Mutating a minibinder against a Paenibacillus AraC family ligand binding domain

The target is an AraC family ligand binding domain-containing protein from Paenibacillus.

Target sequence: MLVLELKVPPFLLLATVGHTLWPPGIVHARRQFDVFDIIICVSGTLYMEENGIQYEIKKGMVLVLEPGKMHRGYRQTDTNTEVYWIHFEYPLLSKPVLVDKNNWQQPLLNRTDQDTEAPPGMVYIPKFTGIDLRTVVPLLKEMIKVPASFQHTAPTSCKFYLADSSLKFKAA

Starting minibinder: MKWYVPEARLIYDPDEGVYRFVARLRNEENGDKEIEVHFVIFARPGLKRERILEKIKDSLEHNGEFELELEAE

Modelled complex:
């Protein structure tokens, strides 16, 4: 099993946590950026390629995309496909390490700013692995949930922030 | 594939210290594909407006090319 080894300090900085629901027929855009991108599939399948290696990210699977590596979708989604994603910043290069799956301890699939189970000086993140969605998804929902008033389109608080946050921006 | 963003909301949540972003992306060429995106950006001391815009752009571009007018105010 391939695992990414990150020396700490410097510590991982959580940047974004998100959720995307894709209809059938979507191909992930070709990208390269400067963060680690953890993709967690909760339904459907996402077909991702990173530096020529193809992954089928099925329900319950997690893929970690690395900064500086080109990634893209290599096949359209077949069904509604629901993913969570986590971006974190880390200024050093990670080291790929092969580990025995039977001796591996699960380190950081539950996203927190503190990892009390990590060995001193190192963080280990599986490149591509299965996880128990029942433990992970509630945490991710809590991180990105909007207040109940926001979800019901509460007219005062949500609409005022939206009006104040209008930005003009063209994507090329 | 090109996406239009008919609705996008960015709200700062001071109790949780995050920016919350919600968007719907539509492919107007065929008119029936829609992507829904929800994410948070963790606010930190020194996080500038330009970095917030960059994180929004990065978080939407994995869907493809998009056209979004975000007015700077």
């Amino acid at each position: 099993m391939l695992v990414l080894e990150l020396k700490v300090p410097p510590f991982l900085l959580l940047a974004t946590v998100g959720h995307t629901l894709w209809p059938p027929g979507i191909v992930h855009a070709r990208r390269q950026f400067d963060v680690f991108d953890i993709i967690i599939c909760v339904s459907g399948t996402l077909y991702m390629e990173e530096n020529g290696i193809q992954y089928e990210i099925k329900k319950g699977m997690v893929l970690v995309l690395e900064p500086g590596k080109m990634h893209r979708g290599y096949r359209q989604t077949d069904t509604n496909t629901e993913v969570y994603w986590i971006h974190f910043e880390y200024p050093l290069l990670s080291k790929p390490v092969l580990v025995d799956k039977n001796n591996w301890q699960q380190p950081l699939l539950n996203r927190t700013d503190q990892d009390t189970e990590a060995p001193p000086g190192m963080v280990y993140i599986p490149k591509f692995t299965g996880i128990d969605l029942r433990t992970v998804v509630p945490l991710l929902k809590e991180m990105i949930k909007v207040p109940a008033s926001f979800q019901h389109t509460a007219p005062t608080s949500c609409k005022f922030y939206l009006a104040d946050s209008s930005l003009k921006f063209k994507a090329a | 594939m090109k996406w239009y963003v008919p609705e996008a909301r960015l709200i700062y949540d001071p109790d949780e210290g995050v920016y919350r972003f919600v968007a719907r992306l539509r492919n107007e060429e065929n008119g029936d594909k829609e992507i829904e995106v929800h994410f948070v950006i963790f606010a930190r001391p020194g996080l500038k407006r330009e970095r917030i815009l960059e994180k929004i752009k990065d978080s939407l571009e994995h869907n493809g090319e998009f056209e979004l007018e975000l007015e700077a105010e």

Every structure and binding effect here is computed, with nothing measured at the bench.

1. A quick pass on D13N, F39W and S59H predicts much weaker binding, so the starting design remains the current lead. W39 packs on target W85 as F39 did, but H59 leaves that tryptophan for target F33 and a backbone hydrogen bond to R31. N13 makes no steady contact. The binder shifts, I41 and F42 come off target T16, and D58 loses its salt bridge to target R31. Two larger rings near W85 may crowd the site, though no single mutation can be blamed.

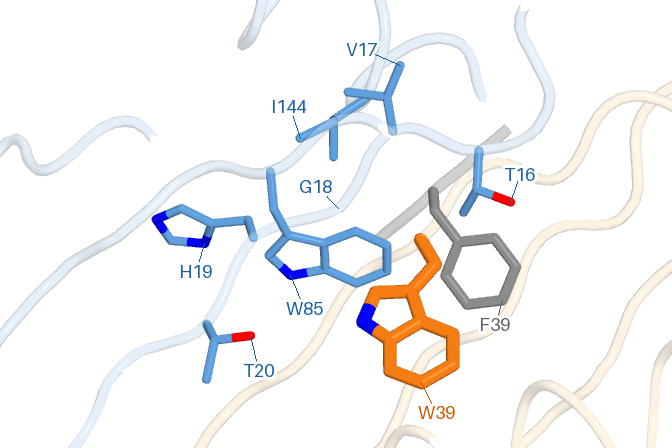
F39W near target T16, T20 and W85, with the old side chain gray, the new one orange and target residues blue. Dashes in these pictures mark polar contacts in a single prediction; only those that persist from model to model count as bonds in the text.

2. From what the model says, I35L, F66L and E69D together likely have little effect on binding, and are not kept. On the binder's third strand, L35 trades target W22 and I26 for P23, while neighboring E36 moves its backbone hydrogen bond from target L21 to T20. Loop residue L66 gives up phenylalanine's packing on target F169, and D69 only grazes the target. The new contacts may offset the losses.

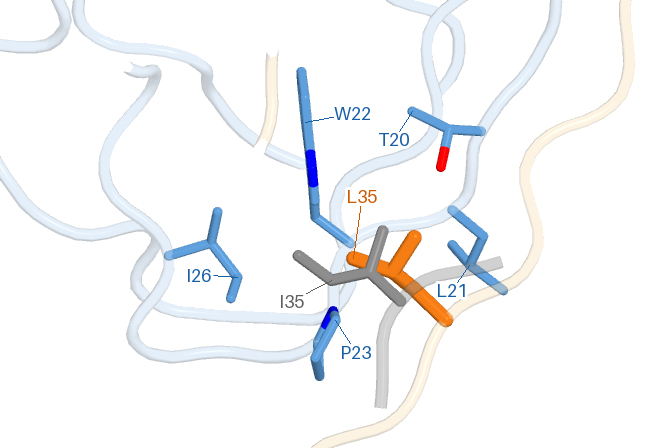
I35L with target L21, W22, P23 and I26.

3. Predicted affinity for the R49L mutant goes down sharply, and it is dropped. R49 sits in the binder's helix and only brushes target L167, yet with leucine there is no reliable bound arrangement. The contacts don't explain this; the arginine may matter to the binder's own fold.

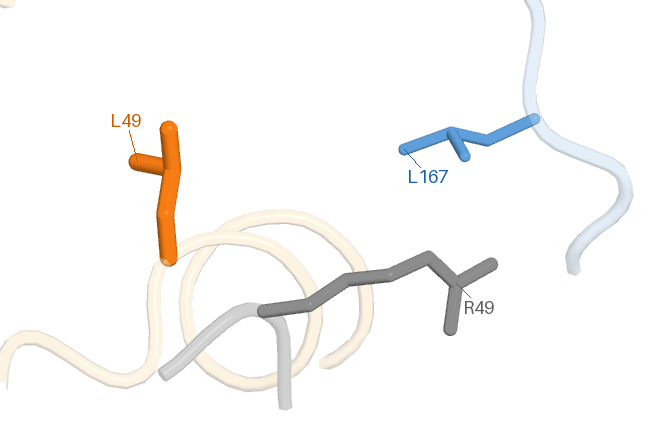
R49L near target L167, with the mutant laid onto the earlier design's pose.

4. Introducing L10M, K33R and L53I leaves predicted affinity about unchanged, and the current lead stays. All three preserve the side chain's character and end up with only glancing contacts: M10 near target C158, R33 along the target's P23 to I26 loop, and I53 near target L167. Binder H62 loses its packing on target H28 at no evident net cost.

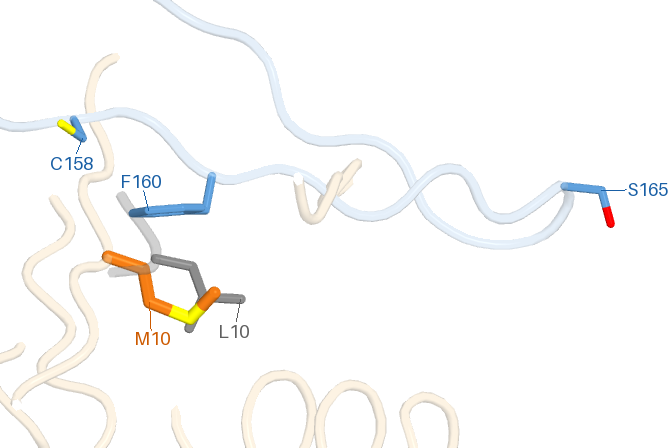
L10M with target C158, F160 and S165.

5. Against the target, the Y12M mutant is predicted to do worse than the current lead. Y12, on the first strand, has no steady target contact, and methionine merely skims target F150. The binder shifts, gaining packing on target F160 but losing the hydrogen bonds from H62 to target A29 and N63 to target W22. The tyrosine may help position the interface indirectly, and it stays.

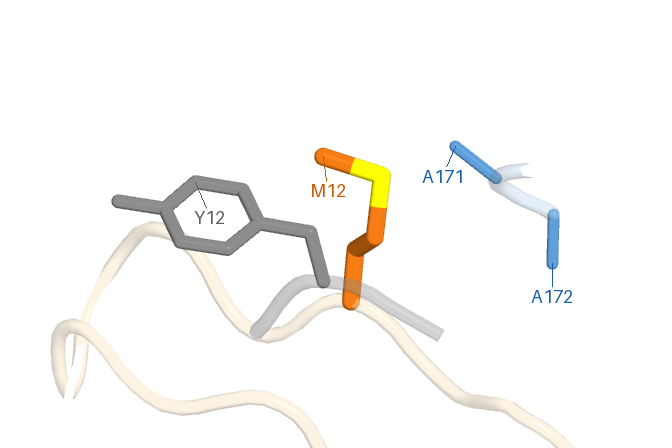
Y12M with target A171 and A172.

6. On a quick pass, R20M seems to hurt predicted binding and is left out. From the second strand, R20 hydrogen-bonds to the backbone of target K145 and packs on P147. Methionine keeps P147 and adds target F150, but cannot donate that hydrogen bond, and the binder shifts. The added nonpolar contact apparently falls short of replacing what arginine provides.

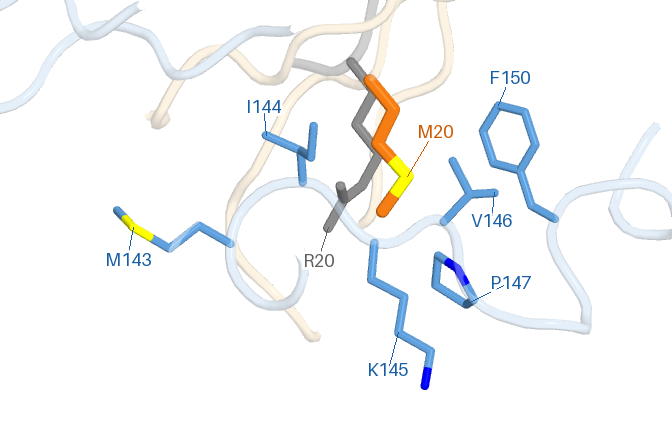
R20M beside target M143 to P147 and F150.

7. The model says A8V, E71Y and A72H together likely diminish binding, so none is kept. V8 gains packing on target F160, while the binder's tail loses its faint contacts with target S166, L167 and K168. Neither new ring finds a steady partner, and the binder moves. Which mutation costs the most is unclear.

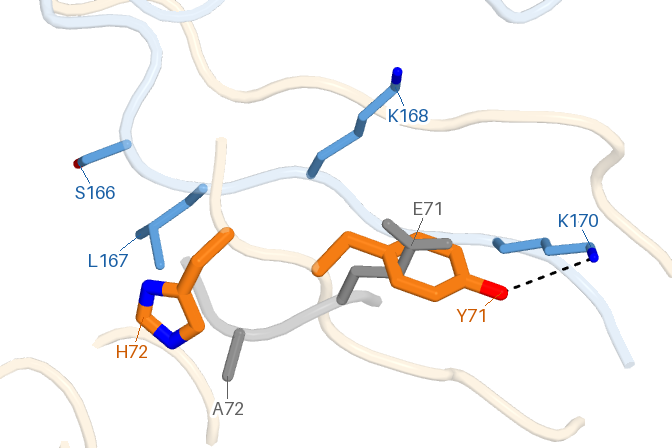
E71Y and A72H with target S166, L167, K168 and K170.

8. Predicted affinity for the L10F, I41K and R44P mutant falls steeply, leaving no trustworthy complex, and the current lead stands. Previously, L10 lay lightly against target Y161 and S165, I41 packed on target T16, and R44 hydrogen-bonded to the backbone of target L14. Lysine puts a charge at a packing position, proline removes hydrogen-bond donors, and phenylalanine adds bulk. Any of these could be responsible.

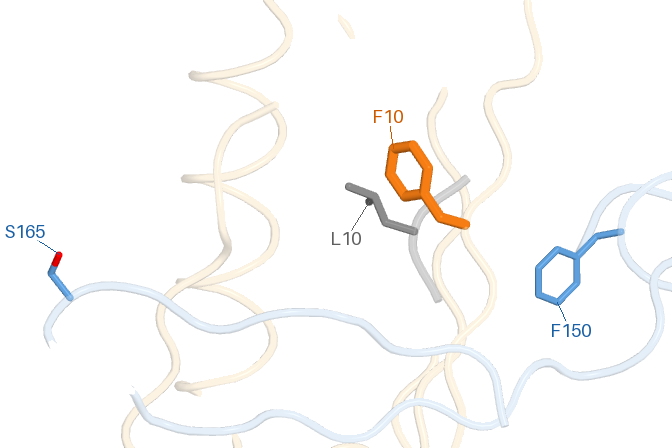
L10F with target F150 and S165.

9. Introducing L53A, S59L and N63Q raises predicted affinity, making this mutant the current lead. All three sit in the helix. L59 offers target W85 more nonpolar surface than serine did. N63 hydrogen-bonded to target W22; the longer Q63 keeps a backbone hydrogen bond there and also packs on and hydrogen-bonds to target T20. A53 just grazes target L167. As the binder resettles, H62 gains a hydrogen bond to target H71, and F39 takes over target T16 from I41 and F42. A better seated helix is a plausible explanation, but the credit belongs to the set.

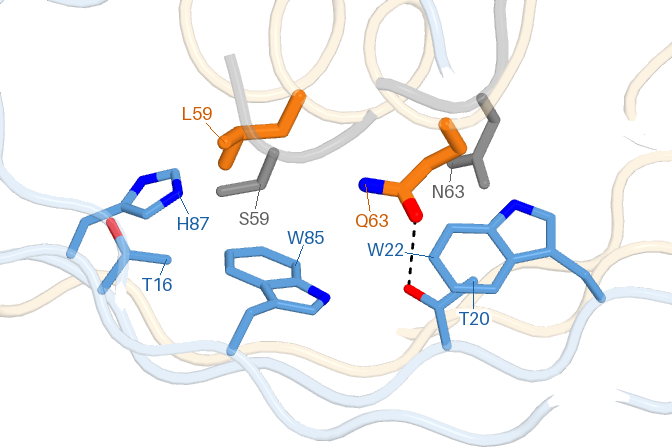
N63Q and S59L with target T16, T20, W22, W85 and H87.

10. Against the target, R20Y is expected to perform on par with the current lead, so arginine stays. R20 now hydrogen-bonds to the backbone of target M143, I144 and K145. Tyrosine gives up those bonds but packs along target I144 to P147. They therefore look replaceable: a broad ring may compensate where methionine, tried on the starting design, did not.

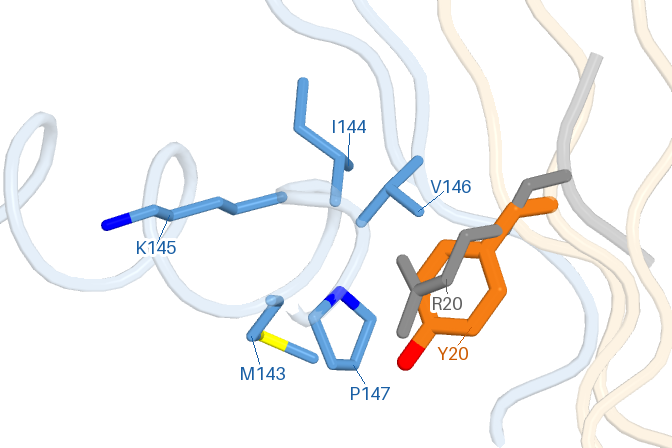
R20Y with target M143, I144, K145, V146 and P147.

11. A quick pass on P14K, H38W and L59Q predicts no real change in binding, and the set is not adopted. W38 preserves the backbone pairing with target H19 and adds packing on target H19, I144 and V146. K14 loses proline's contact with target Y161, while Q59 still packs on target W85. Gains and losses may cancel, but leucine at 59 does not look indispensable.

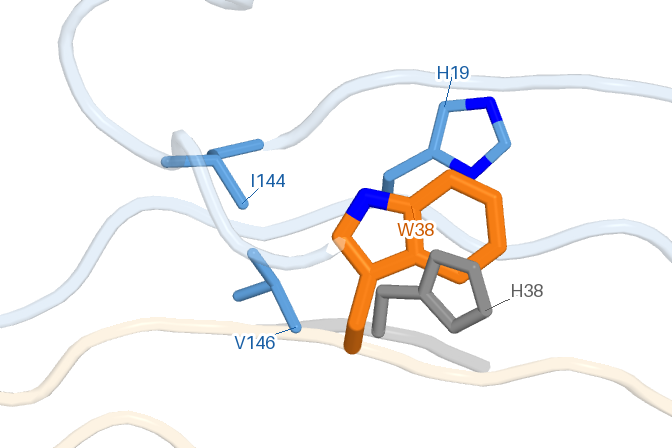
H38W with target H19, I144 and V146.

12. Going by the model, H62Y likely has no effect on binding, so histidine stays. Both residues reach from the helix to pack among target H28, R31, F33 and H71, and both hydrogen-bond to H71. This pocket seems to accept either ring bearing a polar group.

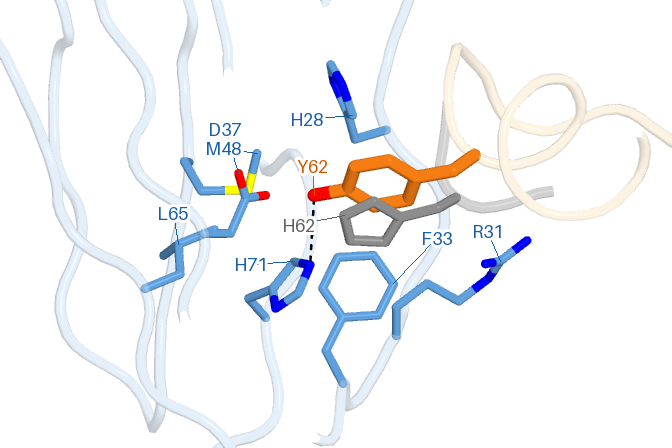
H62Y among target H28, R31, F33, D37 and H71.

13. Predicted affinity for the G64L mutant goes down, and it is discarded. G64 lies just past the helix, lightly touching target V27 and A29, and leucine gains no real packing there. The binder shifts, I35 leaves target I26, and E61 loses its salt bridge to target R31. Glycine may permit a turn that leucine strains.

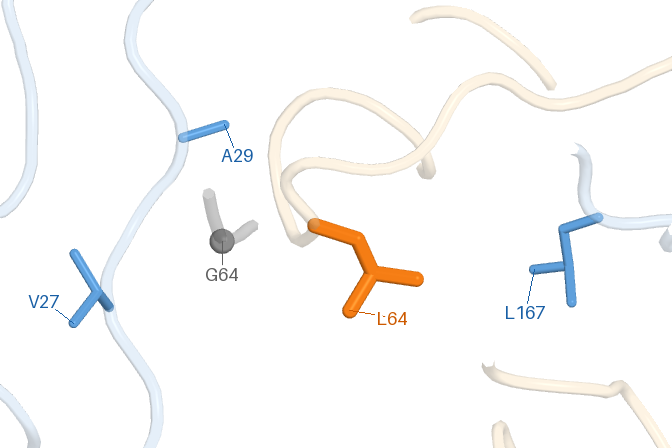
G64L with target V27, A29 and L167.

14. Introducing E16P leaves predicted affinity much the same, and it is not carried forward. Neither residue makes steady target contact from this loop. The binder shifts and picks up packing elsewhere, including F42 on target M143, without a net benefit.

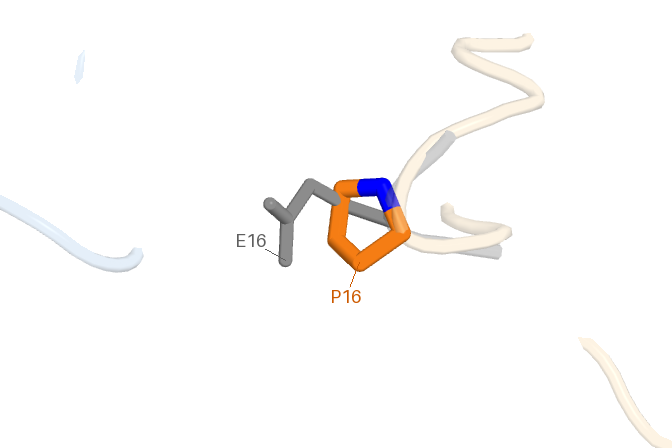
E16P, with the old binder laid onto the new pose and no target residue close enough to draw.

15. Against the target, D15I is predicted to match the current lead, which stays. Neither aspartate nor isoleucine holds a target contact from this loop position, so the added hydrophobic surface presumably has nothing to bury against.

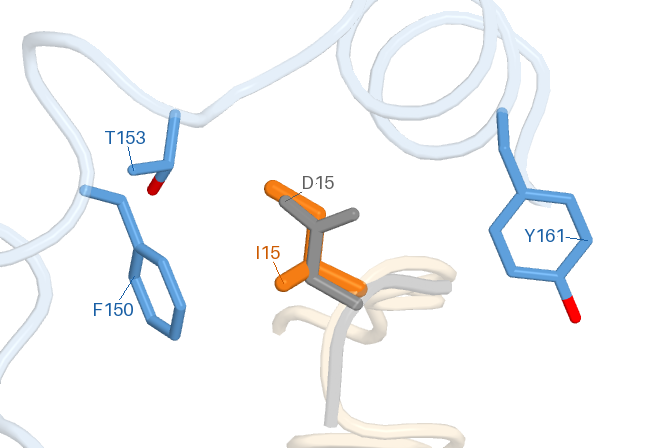
D15I with target F150, T153 and Y161.

16. On a quick pass, E69D seems to help predicted binding, and it joins the current lead. E69, in the tail, shared a backbone hydrogen bond with target K170, whereas D69 has no steady contact. The binder shifts, E65 gains a backbone hydrogen bond with target V27, and E61 loses its salt bridge to target R31. The gain is probably indirect, perhaps from freeing the tail. The same mutation was part of the neutral mutant 2, so context may matter.

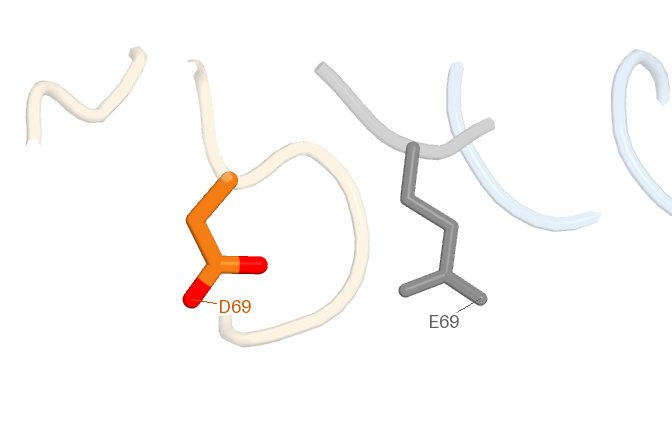
E69D, with the old binder laid onto the new pose and no target residue near enough to show.

17. According to the model, E34Q likely makes no difference to binding, and glutamate stays. Both residues only skim target L21 and P23 from the third strand, suggesting that the charge contributes little.

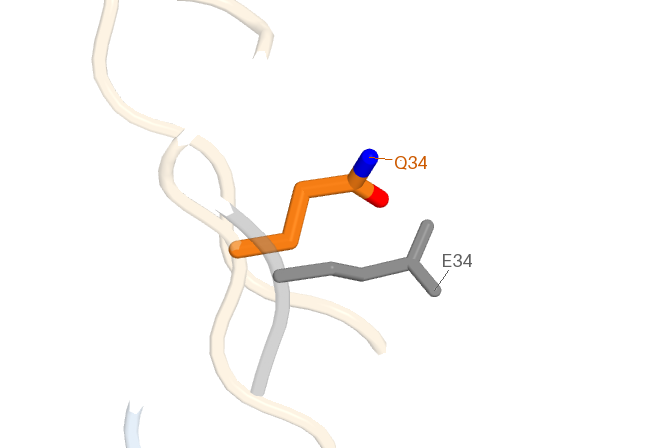
E34Q, with no target residue close enough to draw.

The best design overall is mutant 16, carrying L53A, S59L, N63Q and E69D. It has a confidently modelled interface and is predicted to bind far better than the starting design.

Final sequence: MKWYVPEARLIYDPDEGVYRFVARLRNEENGDKEIEVHFVIFARPGLKRERIAEKIKDLLEHQGEFELDLEAE

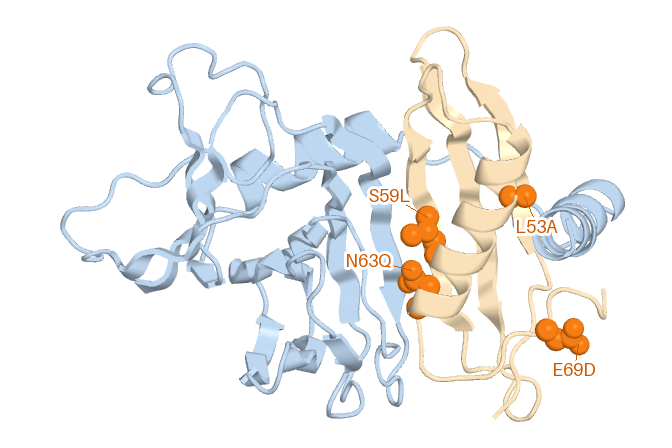
The final complex, with the target pale blue, the binder pale orange and side chains that differ from the start as orange spheres.

For this target, the predictions favor a binder strand paired along the exposed edge of a target strand. Binder E36, H38, V40 and F42 make backbone hydrogen bonds to target L21, H19, V17 and A15. Hydrophobic side chains back this up: I35 on target W22 and I26, F39 on target T16 and W85, V40 on target V17 and I144, and F42 on target L14 and M143. Just beyond the strand, R44 hydrogen-bonds to the backbone of target L14 and forms a salt bridge with target E89.

On the helix, they favor a side chain at 59 that packs on target W85, a polar ring such as histidine or tyrosine at 62 for the pocket around target H71, and glutamine at 63 reaching target T20, although 59 and 63 were never changed alone. Position 20 suits arginine for the target backbone at M143 and I144, or tyrosine for broad packing nearby. In the final loop, the preference is for glycine at 64 and aspartate at 69, with E65 lying against target V27.

The predictions argue against R49L, Y12M, R20M and G64L individually, and against the combinations that put larger rings at 39 and 59, rings in the tail, or lysine at 41 with proline at 44. Changes at 15, 16 and 34 offer no predicted gain. Little direct contact does not make a position safe to mutate, as 12, 49 and 64 show.